What a nanobody needs at one face of a DUF4430 domain

The target is a DUF4430 domain-containing protein from the TACK group of archaea, and the binder is a nanobody, a single antibody domain of 122 residues. Both chains are numbered sequentially from their first residue, so the binder numbers do not follow an antibody scheme.

Target sequence: MDNRLIKILLVSFMIWSVASTTALAYYYSLYIDIDRKYIELENTVNEYQGTIDDLQNVVSNLRGTLSNINSSYQELLQNYSEALNKLSALLRGGYVNIVIDFGNGTRLFYKFLVVIDENNTVFDLLVATGLSLDYTEYPEFNDVFINCIGGVCGQQTGDRSGLYWLLYVNTEPSAYGAMQSKVYGGDLVEWRYEEVTW
Starting binder sequence: QVQLQESGGGLVQAGDSLRLSCTTSGSISSFSYMGWFRQAPGEEREFGASITSGGSTNYADSVKGRFTISRDNAKNTVYLQMNSLKAEDTAVYYCAAYKMRGFNPPVLKSYWGQGTQVTVSS

Predicted structure:
């Protein structure tokens, strides 16, 4: 009786001991695997953060370079405009100033000499800037409406709001598109990329 | 609510003249463009003439030199003077008004009349 009971207790203890050891080893293996994966993920996150920082620096440098190029181009345009102003005095012409305001602090300035001419339009001068344009034609009105300037396009931002290119002539909103808006010497033409609500 | 009412249509002989009128329920100076379109039976609606609020005009090639568009802001009316009418001018003539919503771009809201029949017999 006692020997058989002792053997049953020993076998039960051995079974429990093997099961507990096996379970412990299994959970230890899982814990190591999870810990390794956690370290890998942490390293990946740190790598992405470094990549983000590098990309942010590249973006900052590119923005600085673009600003410098734009400033140099605007300075060249101003020098060209001064030369044309002297020529204009000899030819009795006039200047039209064009401002492209991207709404983010970036502005492009153009100055065009218009000799006496009956058909100078805002569209003609916008094409003359050499900027990329996307526009919608309305042949029935002999007019165009500008969708994109310099790759920056109109976009709806809400149900009743959007960012669009707005045309101002001598600080007044234009009643027309670019082709029906005529310009004369001394005019200021502004293209403003602005949020509009309606 | 903007409403456009055409008048002045009718039956005329080839070579005759006819004057169409389009009266708006609101001030016509509030529209960027107003114009006349026409639709012959079995054809698509075709541009005829347009006028800006500033008085600049544009015409389809088929009517240039024969048709004259004009406006009278005091009467809120746009006219189409049609001279030297031809049988091919037979159509329903529609007045249209366009209001620019916002500044460039691109939402031209259009308003249309019911149309007036013009028939030119040869």
């Amino acid at each position: 009786m006692d020997n058989r009971l002792i053997k049953i207790l020993l076998v039960s203890f051995m079974i429990w001991s093997v099961a507990s050891t096996t379970a412990l080893a299994y959970y230890y293996s899982l814990y190591i695997d999870i810990d390794r994966k956690y370290i890998e993920l942490e390293n990946t996150v740190n790598e992405y953060q470094g990549t983000i920082d590098d990309l942010q620096n590249v973006v900052s440098n590119l923005r600085g370079t673009l600003s410098n190029i734009n400033s140099s181009y605007q300075e060249l345009l101003q020098n060209y405009s001064e030369a044309l102003n002297k020529l204009s005095a000899l030819l009795r012409g006039g200047y039209v100033n064009i401002v492209i305001d991207f709404g983010n602090g970036t502005r492009l300035f153009y100055k065009f000499l218009v000799v006496i001419d009956e058909n100078n339009t805002v569209f003609d001068l916008l094409v003359a800037t050499g900027l990329s344009l996307d526009y919608t034609e309305y042949p029935e009105f002999n007019d165009v409406f500008i969708n994109c300037i310099g790759g920056v396009c109109g976009q709806q931002t809400g149900d009743r709001s959007g960012l669009y290119w707005l045309l101002y002539v001598n600080t007044e909103p234009s009643a027309y598109g670019a082709m029906q808006s005529k310009v004369y010497g001394g005019d200021l033409v502004e293209w403003r990329y602005e949020e509009v609500t309606w | 609510q903007v409403q456009l009412q055409e008048s002045g249509g009718g039956l005329v002989q080839a070579g005759d003249s006819l004057r169409l009128s389009c009266t708006t329920s609101g001030s016509i100076s509030s529209f960027s463009y107003m114009g006349w379109f026409r639709q012959a039976p079995g054809e698509e609606r075709e541009f005829g003439a347009s006028i800006t609020s500033g008085g600049s005009t544009n015409y389809a090639d088929s009517v240039k030199g024969r048709f004259t568009i004009s406006r009278d802001n005091a009467k809120n009316t746009v006219y189409l003077q049609m001279n030297s009418l031809k049988a091919e001018d037979t159509a329903v003539y529609y007045c249209a008004a366009y209001k620019m919503r916002g500044f460039n771009p691109p939402v031209l809201k259009s308003y249309w009349g019911q149309g007036t029949q013009v028939t030119v017999s040869s």

Every structure, contact and change in binding described here comes from a prediction model, and none of it has been measured in a laboratory.

The site combines greasy and polar features. On the target, F141, F145, Y164 and L166 offer hydrophobic and aromatic surface, E140 and D143 carry negative charge, and a loop with A175 and Y176 lies alongside, with Q180 nearby. In the starting model, the binder's first loop (CDR1) places S32 and Y33 near the target's A175 and D143. The second (CDR2) runs from S50 to N58 and meets E140, Y176 and Q180. The third (CDR3), from Y98 to L108, covers the greasy patch. Each candidate below changes the incumbent, meaning the best design so far, and an edit is carried forward only if its candidate comes out ahead.

Q: The first candidate is S32W, in CDR1. The binder's S32 is small, and its side chain hydrogen-bonds to the backbone of the target's A175. What happens when a large aromatic takes its place?

A: The candidate comes out far behind in the prediction, and the starting design remains the incumbent. The model offers no interface it trusts, so W32's contacts cannot be read. A likely reason is size: tryptophan is far bulkier than serine and may not fit so close to the loop.

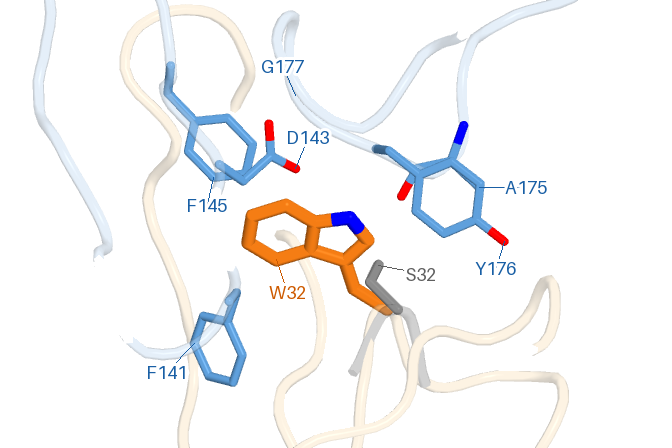
Close-up of S32W laid onto the earlier design's pose, with the old side chain gray, the new one orange and the target's F141, D143, F145, A175, Y176 and G177 blue. These views use one predicted model apiece and draw its polar contacts as dashes; the description keeps to bonds found in a majority of the models.

Q: Next comes S53N, in CDR2. S53 hydrogen-bonds to the target's Y176. Asparagine is also polar, but larger. Does it serve as well?

A: It comes out behind in the prediction, so S53 stays. Again the model settles on no reliable pose. Asparagine could still hydrogen-bond in principle, so the extra size is the likelier problem, though no contacts are available to confirm it.

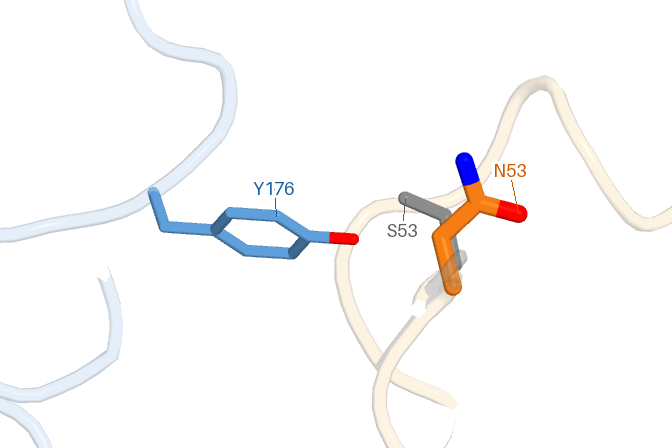
Close-up of S53N, with the target's Y176.

Q: This candidate joins three edits, Y33L/F103I/N104R. Y33, in CDR1, packs against the target's F141, D143 and F145 and hydrogen-bonds to D143. F103, in CDR3, packs on L166, while its neighbor N104 has no steady contact. Can aliphatic side chains replace two aromatics while an arginine joins them?

A: In the prediction the trio comes out far behind, and the incumbent is unchanged. No dependable interface emerges. Leucine cannot hydrogen-bond to D143 through its side chain, which may be part of the cost, but three edits made together cannot be told apart.

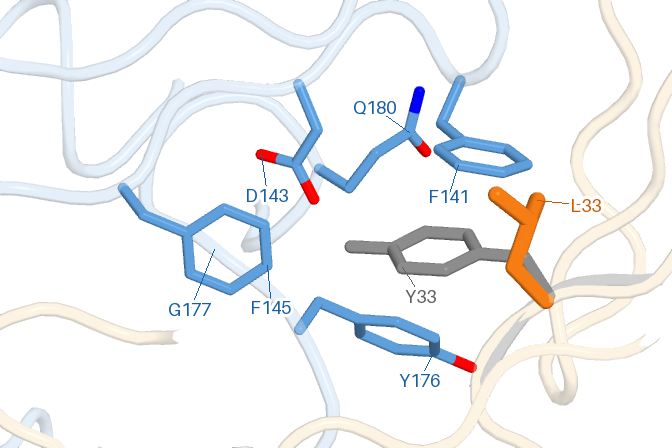
Close-up of Y33L laid onto the earlier design's pose, with the target's F141, D143, F145, Y176, G177 and Q180.

Q: Y98H changes the start of CDR3, where Y98 packs on the target's F141. Can a smaller aromatic ring do the same work?

A: The two designs come out level in the prediction, and the incumbent keeps its tyrosine. H98 still packs on F141. Histidine is also a flat ring, which probably explains why so little changes.

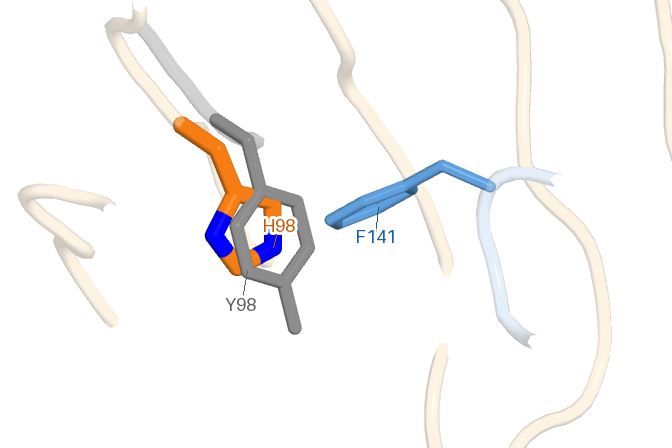
Close-up of Y98H, with the target's F141.

Q: The same position now receives asparagine, Y98N. The residue at stake is still Y98, resting on F141, but the newcomer has no ring. Does that matter?

A: This one comes out behind in the prediction, and Y98 stays. The model gives no pose firm enough to show where N98 goes. Set beside histidine's level result, this suggests that an aromatic ring is useful against F141.

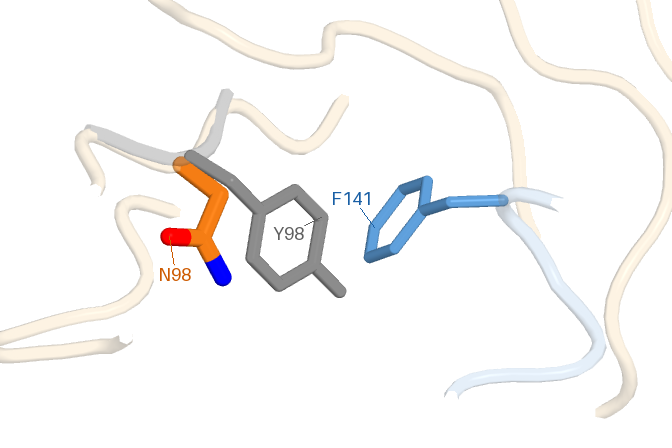
Close-up of Y98N laid onto the earlier design's pose, with the target's F141.

Q: K99N swaps a positively charged CDR3 residue for a neutral one. K99 makes no steady contact with the target. Can an edit matter at a position that touches nothing?

A: It can, at least in the model: the candidate comes out ahead in the prediction and becomes the incumbent. N99 makes no steady contact either. The pose shifts, and the hydrogen bond from P106's backbone to the target's Y138 is lost. The contacts do not explain the gain.

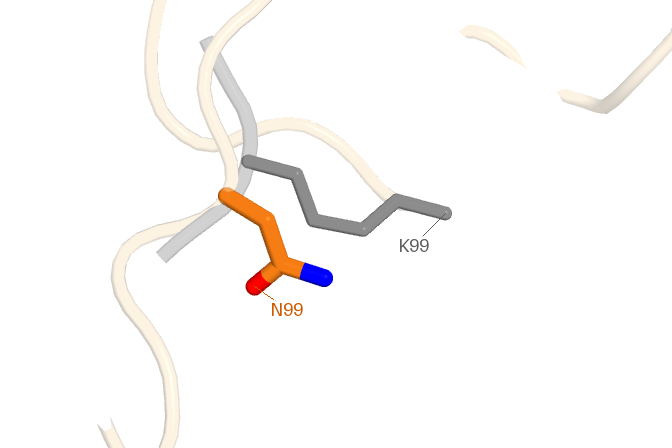
Close-up of K99N, where no target residue is close enough to be drawn.

Q: P106R puts a long, charged side chain late in CDR3. In the incumbent, P106 packs on the target's Y164. What does arginine's extra reach bring?

A: Less than it costs, it seems, since the candidate comes out behind in the prediction and P106 stays. R106 does find new partners, a hydrogen bond to Q156 and packing on W198. Meanwhile the binder's M100 loses its packing on F145, and that lost greasy contact may outweigh them.

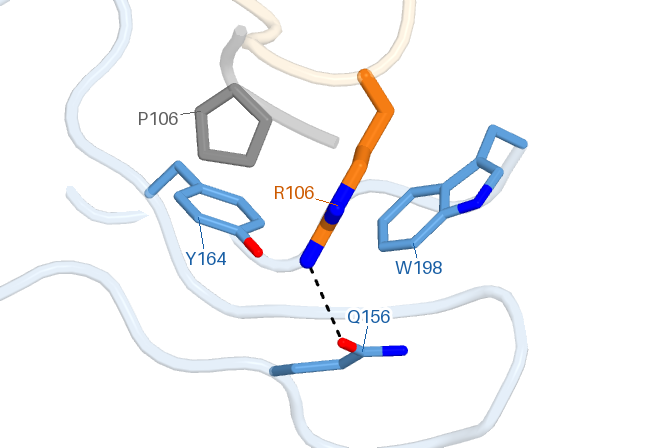
Close-up of P106R, with the old binder laid onto the new pose and the target's Q156, Y164 and W198.

Q: Three edits arrive together in S50T/N104I/L108R. S50, in CDR2, hydrogen-bonds to the backbone of the target's E140 and packs on F141. In CDR3, N104 has no steady contact and L108 only grazes Y138. How does the set do?

A: The set comes out ahead in the prediction and is the new incumbent. T50 keeps both of serine's contacts, I104 packs on F145, Y164, L166 and V196, and R108 hydrogen-bonds to Y138. The pose moves as well, bringing S32 onto Y176 and F103 onto Y138 and F141. Isoleucine's greasy side chain suits its new neighbors, but the credit cannot be divided among the three.

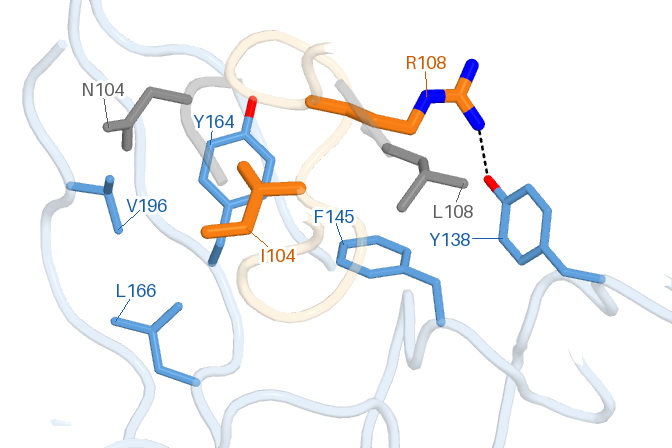
Close-up of N104I and L108R, with the old binder laid onto the new pose and the target's Y138, F145, Y164, L166 and V196.

Q: S32R/Y98R/M100T touches two loops. S32 now hydrogen-bonds to the backbone of A175 and packs on Y176, Y98 packs on F141, and M100 makes only slight contact with A175. Can two arginines and a threonine hold this ground?

A: The prediction puts the candidate far behind, so all three residues stay. No trustworthy pose comes with it. Losing the aromatic ring at 98 fits the earlier setback with asparagine, but this set does not show which edit does the harm.

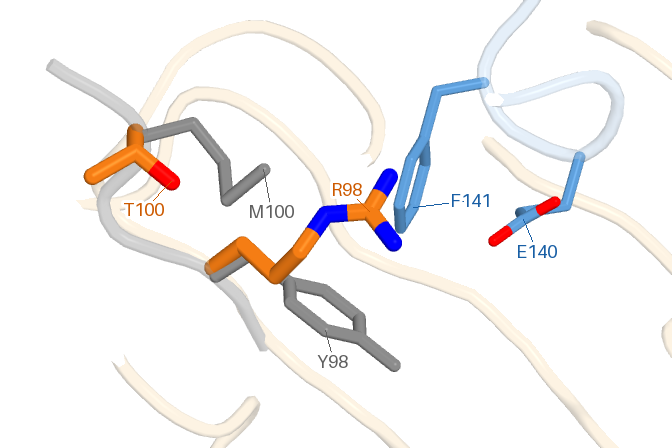
Close-up of M100T and Y98R laid onto the earlier design's pose, with the target's E140 and F141.

Q: G54V/G102N/F103Y gives side chains to two glycines and a hydroxyl to a phenylalanine. G54, in CDR2, hydrogen-bonds to Y176 through its backbone. G102 lies lightly against F145, and F103 packs on Y138, F141, D143, F145 and G177. Is the added chemistry welcome?

A: Far behind is where this candidate comes out in the prediction, and the incumbent stands. V54 merely brushes Y176, N102 has only light contacts, and Y103 keeps no steady contact at all. R108 also loses its hydrogen bond to Y138. The vanished packing at 103 is a likely part of the cost, though the edits are not separated.

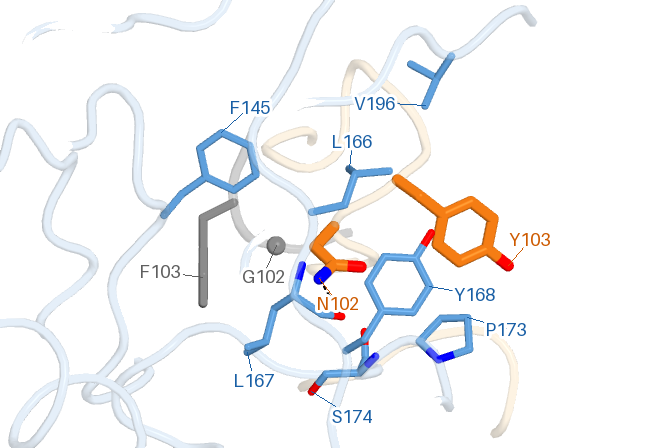
Close-up of F103Y and G102N, with the old binder laid onto the new pose and the target's F145, L166, L167, Y168, P173, S174 and V196.

Q: P106R returns, now on a different incumbent. Here P106 packs on both Y164 and W198. Does the new setting change the answer?

A: This time the candidate comes out about even in the prediction, and the incumbent keeps its proline. R106 still packs on W198 but leaves Y164, and R108 loses its hydrogen bond to Y138. The retained contact with W198 may soften the losses.

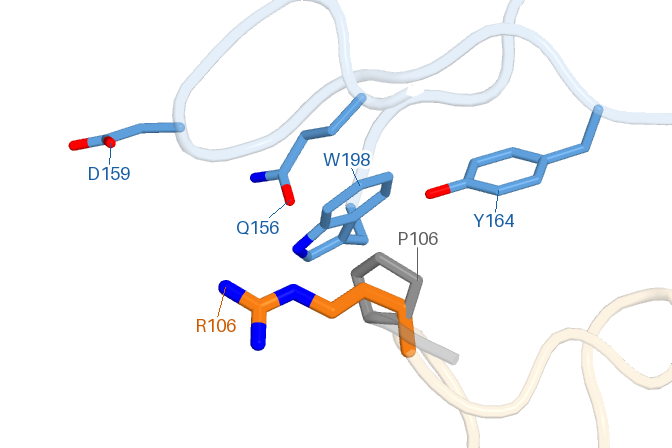
Close-up of P106R, with the target's Q156, D159, Y164 and W198.

Q: F103H/I104N/P106R rebuilds the middle of CDR3. F103 packs on Y138, F141, D143, F145 and G177, I104 on F145, Y164, L166 and V196, and P106 on Y164 and W198. What becomes of a greasy stretch made more polar?

A: It comes out ahead in the prediction and takes over as the incumbent. H103 packs on F145, I146, L166, L167 and W191, and hydrogen-bonds to the backbones of I146 and W165. N104 keeps only L166, while R106 hydrogen-bonds to the backbone of T197 and packs on T197 and W198. G102 now pairs backbone to backbone with L167 and S174, M100 gains Y138, and contacts from V107 to W198 and from R108 to Y138 are lost. Histidine can both pack and hydrogen-bond, which may help, but the edits came as a set.

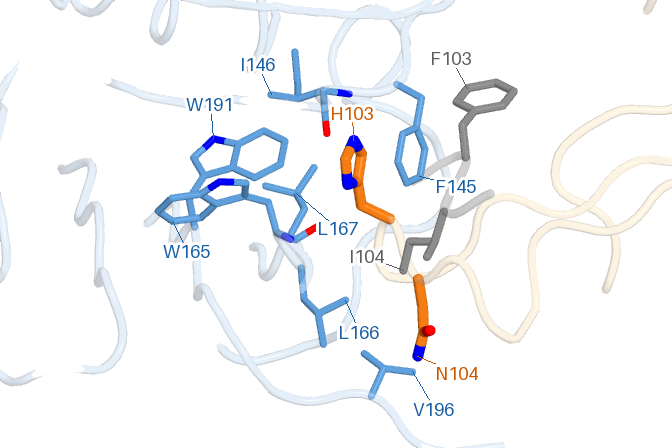
Close-up of F103H and I104N, with the old binder laid onto the new pose and the target's F145, I146, W165, L166, L167, W191 and V196.

Q: Y33R tests CDR1 alone. Y33 packs on F141, D143, Y176 and Q180, and hydrogen-bonds to D143. Arginine's positive charge could attract that aspartate. Is this enough?

A: No, the candidate comes out far behind in the prediction, and Y33 stays. The model finds no pose worth reading. The likely lesson is that charge attraction does not make up for the tyrosine's aromatic packing.

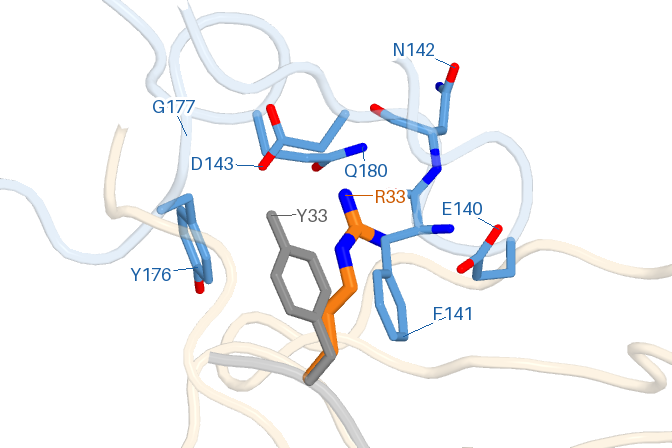
Close-up of Y33R laid onto the earlier design's pose, with the target's E140, F141, N142, D143, Y176, G177 and Q180.

Q: H103F restores phenylalanine at 103 and changes nothing else. H103 packs on F145, I146, L166, L167 and W191, with hydrogen bonds to the backbones of I146 and W165. Is a greasier ring as good here?

A: It comes out far behind in the prediction, so H103 remains. F103 packs only on F145. G102 loses its backbone pairing with L167, N104 its packing on L166, and R106 its hydrogen bond to T197's backbone. Phenylalanine's side chain cannot form hydrogen bonds, a likely reason for the drop.

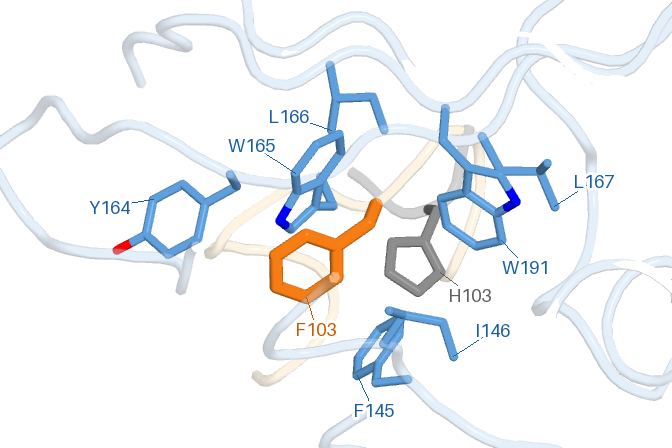
Close-up of H103F, with the target's F145, I146, Y164, W165, L166, L167 and W191.

Q: R108M replaces a charged side chain at the end of CDR3 with a greasy one. In the incumbent, R108 packs on F145. Does the change of character count?

A: The candidate comes out far ahead in the prediction and becomes the incumbent. M108 also packs on F145. Elsewhere Y33 gains a hydrogen bond to G177's backbone and N104 packs on V196, while Y33 loses Q180, M100 loses Y176, and R106 loses its hydrogen bond to T197's backbone. An uncharged, flexible side chain probably suits the greasy F145 better than arginine does.

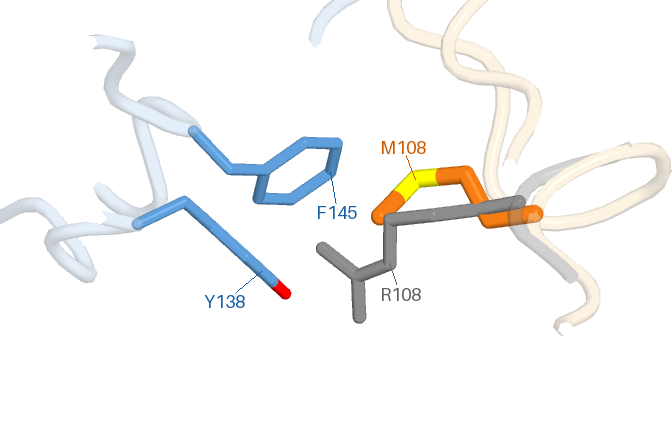
Close-up of R108M, with the target's Y138 and F145.

Q: T50S/M100G/H103F trims two side chains and changes a third. T50 hydrogen-bonds to E140's backbone and packs on F141. M100 packs on Y138, F145 and G177, and H103 keeps its broad packing and its hydrogen bonds to I146 and W165. Can the interface spare these details?

A: Apparently not, as the candidate comes out far behind in the prediction and is dropped. S50 keeps its hydrogen bond but loses F141, and G100 barely meets A175. F103 turns to Y138, F141, V144, F145 and G177. New contacts from S56 to Q180, N104 to F145 and R106 to Y164 do not rescue it, while Y98 loses Y138, G102 loses L167 and N104 loses L166. The return of phenylalanine at 103 probably contributes, given its poor showing alone, but the other shares are unknown.

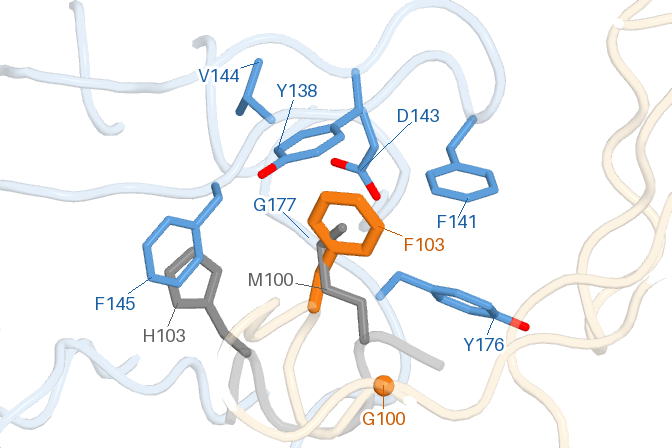
Close-up of H103F and M100G, with the target's Y138, F141, D143, V144, F145, Y176 and G177.

Q: T50W goes the other way at position 50, with a much larger side chain. T50 holds the backbone of E140 and packs on F141. Does more surface mean a better fit?

A: The prediction places it far behind, and T50 stays. W50 keeps both of threonine's contacts, and Y33 gains Q180 while M100 gains D143 and Y176. However, Y33 loses its hydrogen bond to G177's backbone, and N58 loses those to the backbones of P139 and E140. Tryptophan's bulk may be disturbing its neighbors.

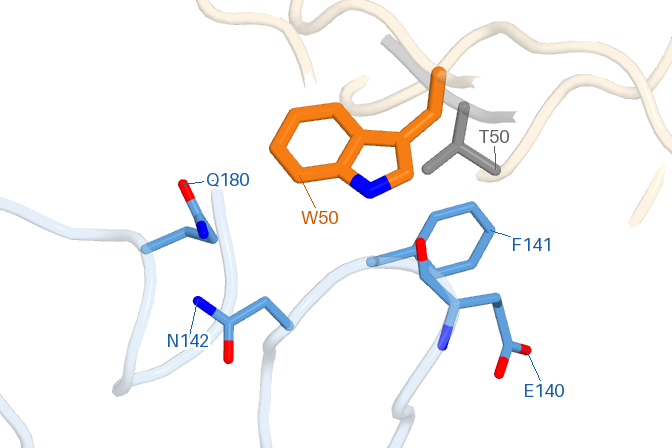
Close-up of T50W, with the target's E140, F141, N142 and Q180.

Q: Y33W/T52S/G102I spans all three loops. Y33 packs on F141, D143 and Y176, and hydrogen-bonds to D143 and to G177's backbone. T52 packs on Y176 and Q180, and G102 pairs its backbone with L167 and S174. What follows from changing them together?

A: The candidate comes out far behind in the prediction, leaving the incumbent in place. The model commits to no clear interface. Isoleucine's bulk may interfere with the backbone pairing at 102, but the three edits are not separated.

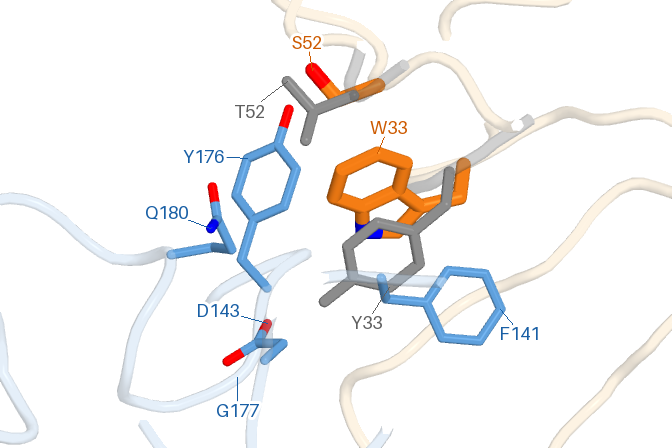
Close-up of Y33W and T52S, with the target's F141, D143, Y176, G177 and Q180.

The overall best is therefore the design that gained R108M. It differs from the start by S50T/K99N/F103H/P106R/L108M, with position 104 back to its original asparagine. It comes out far ahead of the start in the prediction, and the model is confident of its interface.

Final binder sequence: QVQLQESGGGLVQAGDSLRLSCTTSGSISSFSYMGWFRQAPGEEREFGATITSGGSTNYADSVKGRFTISRDNAKNTVYLQMNSLKAEDTAVYYCAAYNMRGHNPRVMKSYWGQGTQVTVSS

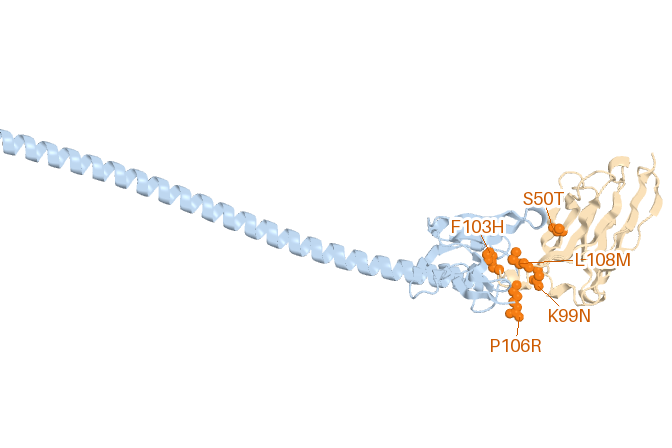
The whole final complex, with the target pale blue, the binder pale orange and the side chains that differ from the start shown as orange spheres.

What does this target want from a binder? The predictions favor a CDR3 that lies against the greasy strands and also reaches their backbone. Position 103 is the clearest case: histidine packs and hydrogen-bonds there, and putting phenylalanine back is costly even as a lone edit. G102 pairs with L167 and S174 through its backbone, and both candidates that gave it a side chain fell far behind, though always with other edits. At 108, facing F145, methionine is strongly favored over arginine, while leucine was never compared with it directly. At 98, an aromatic ring suits F141, and tyrosine and histidine come out level.

In CDR1, the predictions favor tyrosine at 33, where it combines aromatic packing with a hydrogen bond to D143, and a small serine at 32, beside A175. In CDR2, they favor a modest side chain at 50 that can reach E140's backbone, and serine at 53 facing Y176. Threonine at 50 is well supported against tryptophan, but its edge over serine was only seen in mixed sets.

Some positions stay open. Arginine at 106 comes out behind, level or within a leading set depending on its surroundings, and 104 has held both asparagine and isoleucine in leading designs. The benefit of asparagine at 99 has no visible cause. The things to avoid are bulk at 32 and 50, arginine at 33 in place of the aromatic ring, and charge at 108 against F145.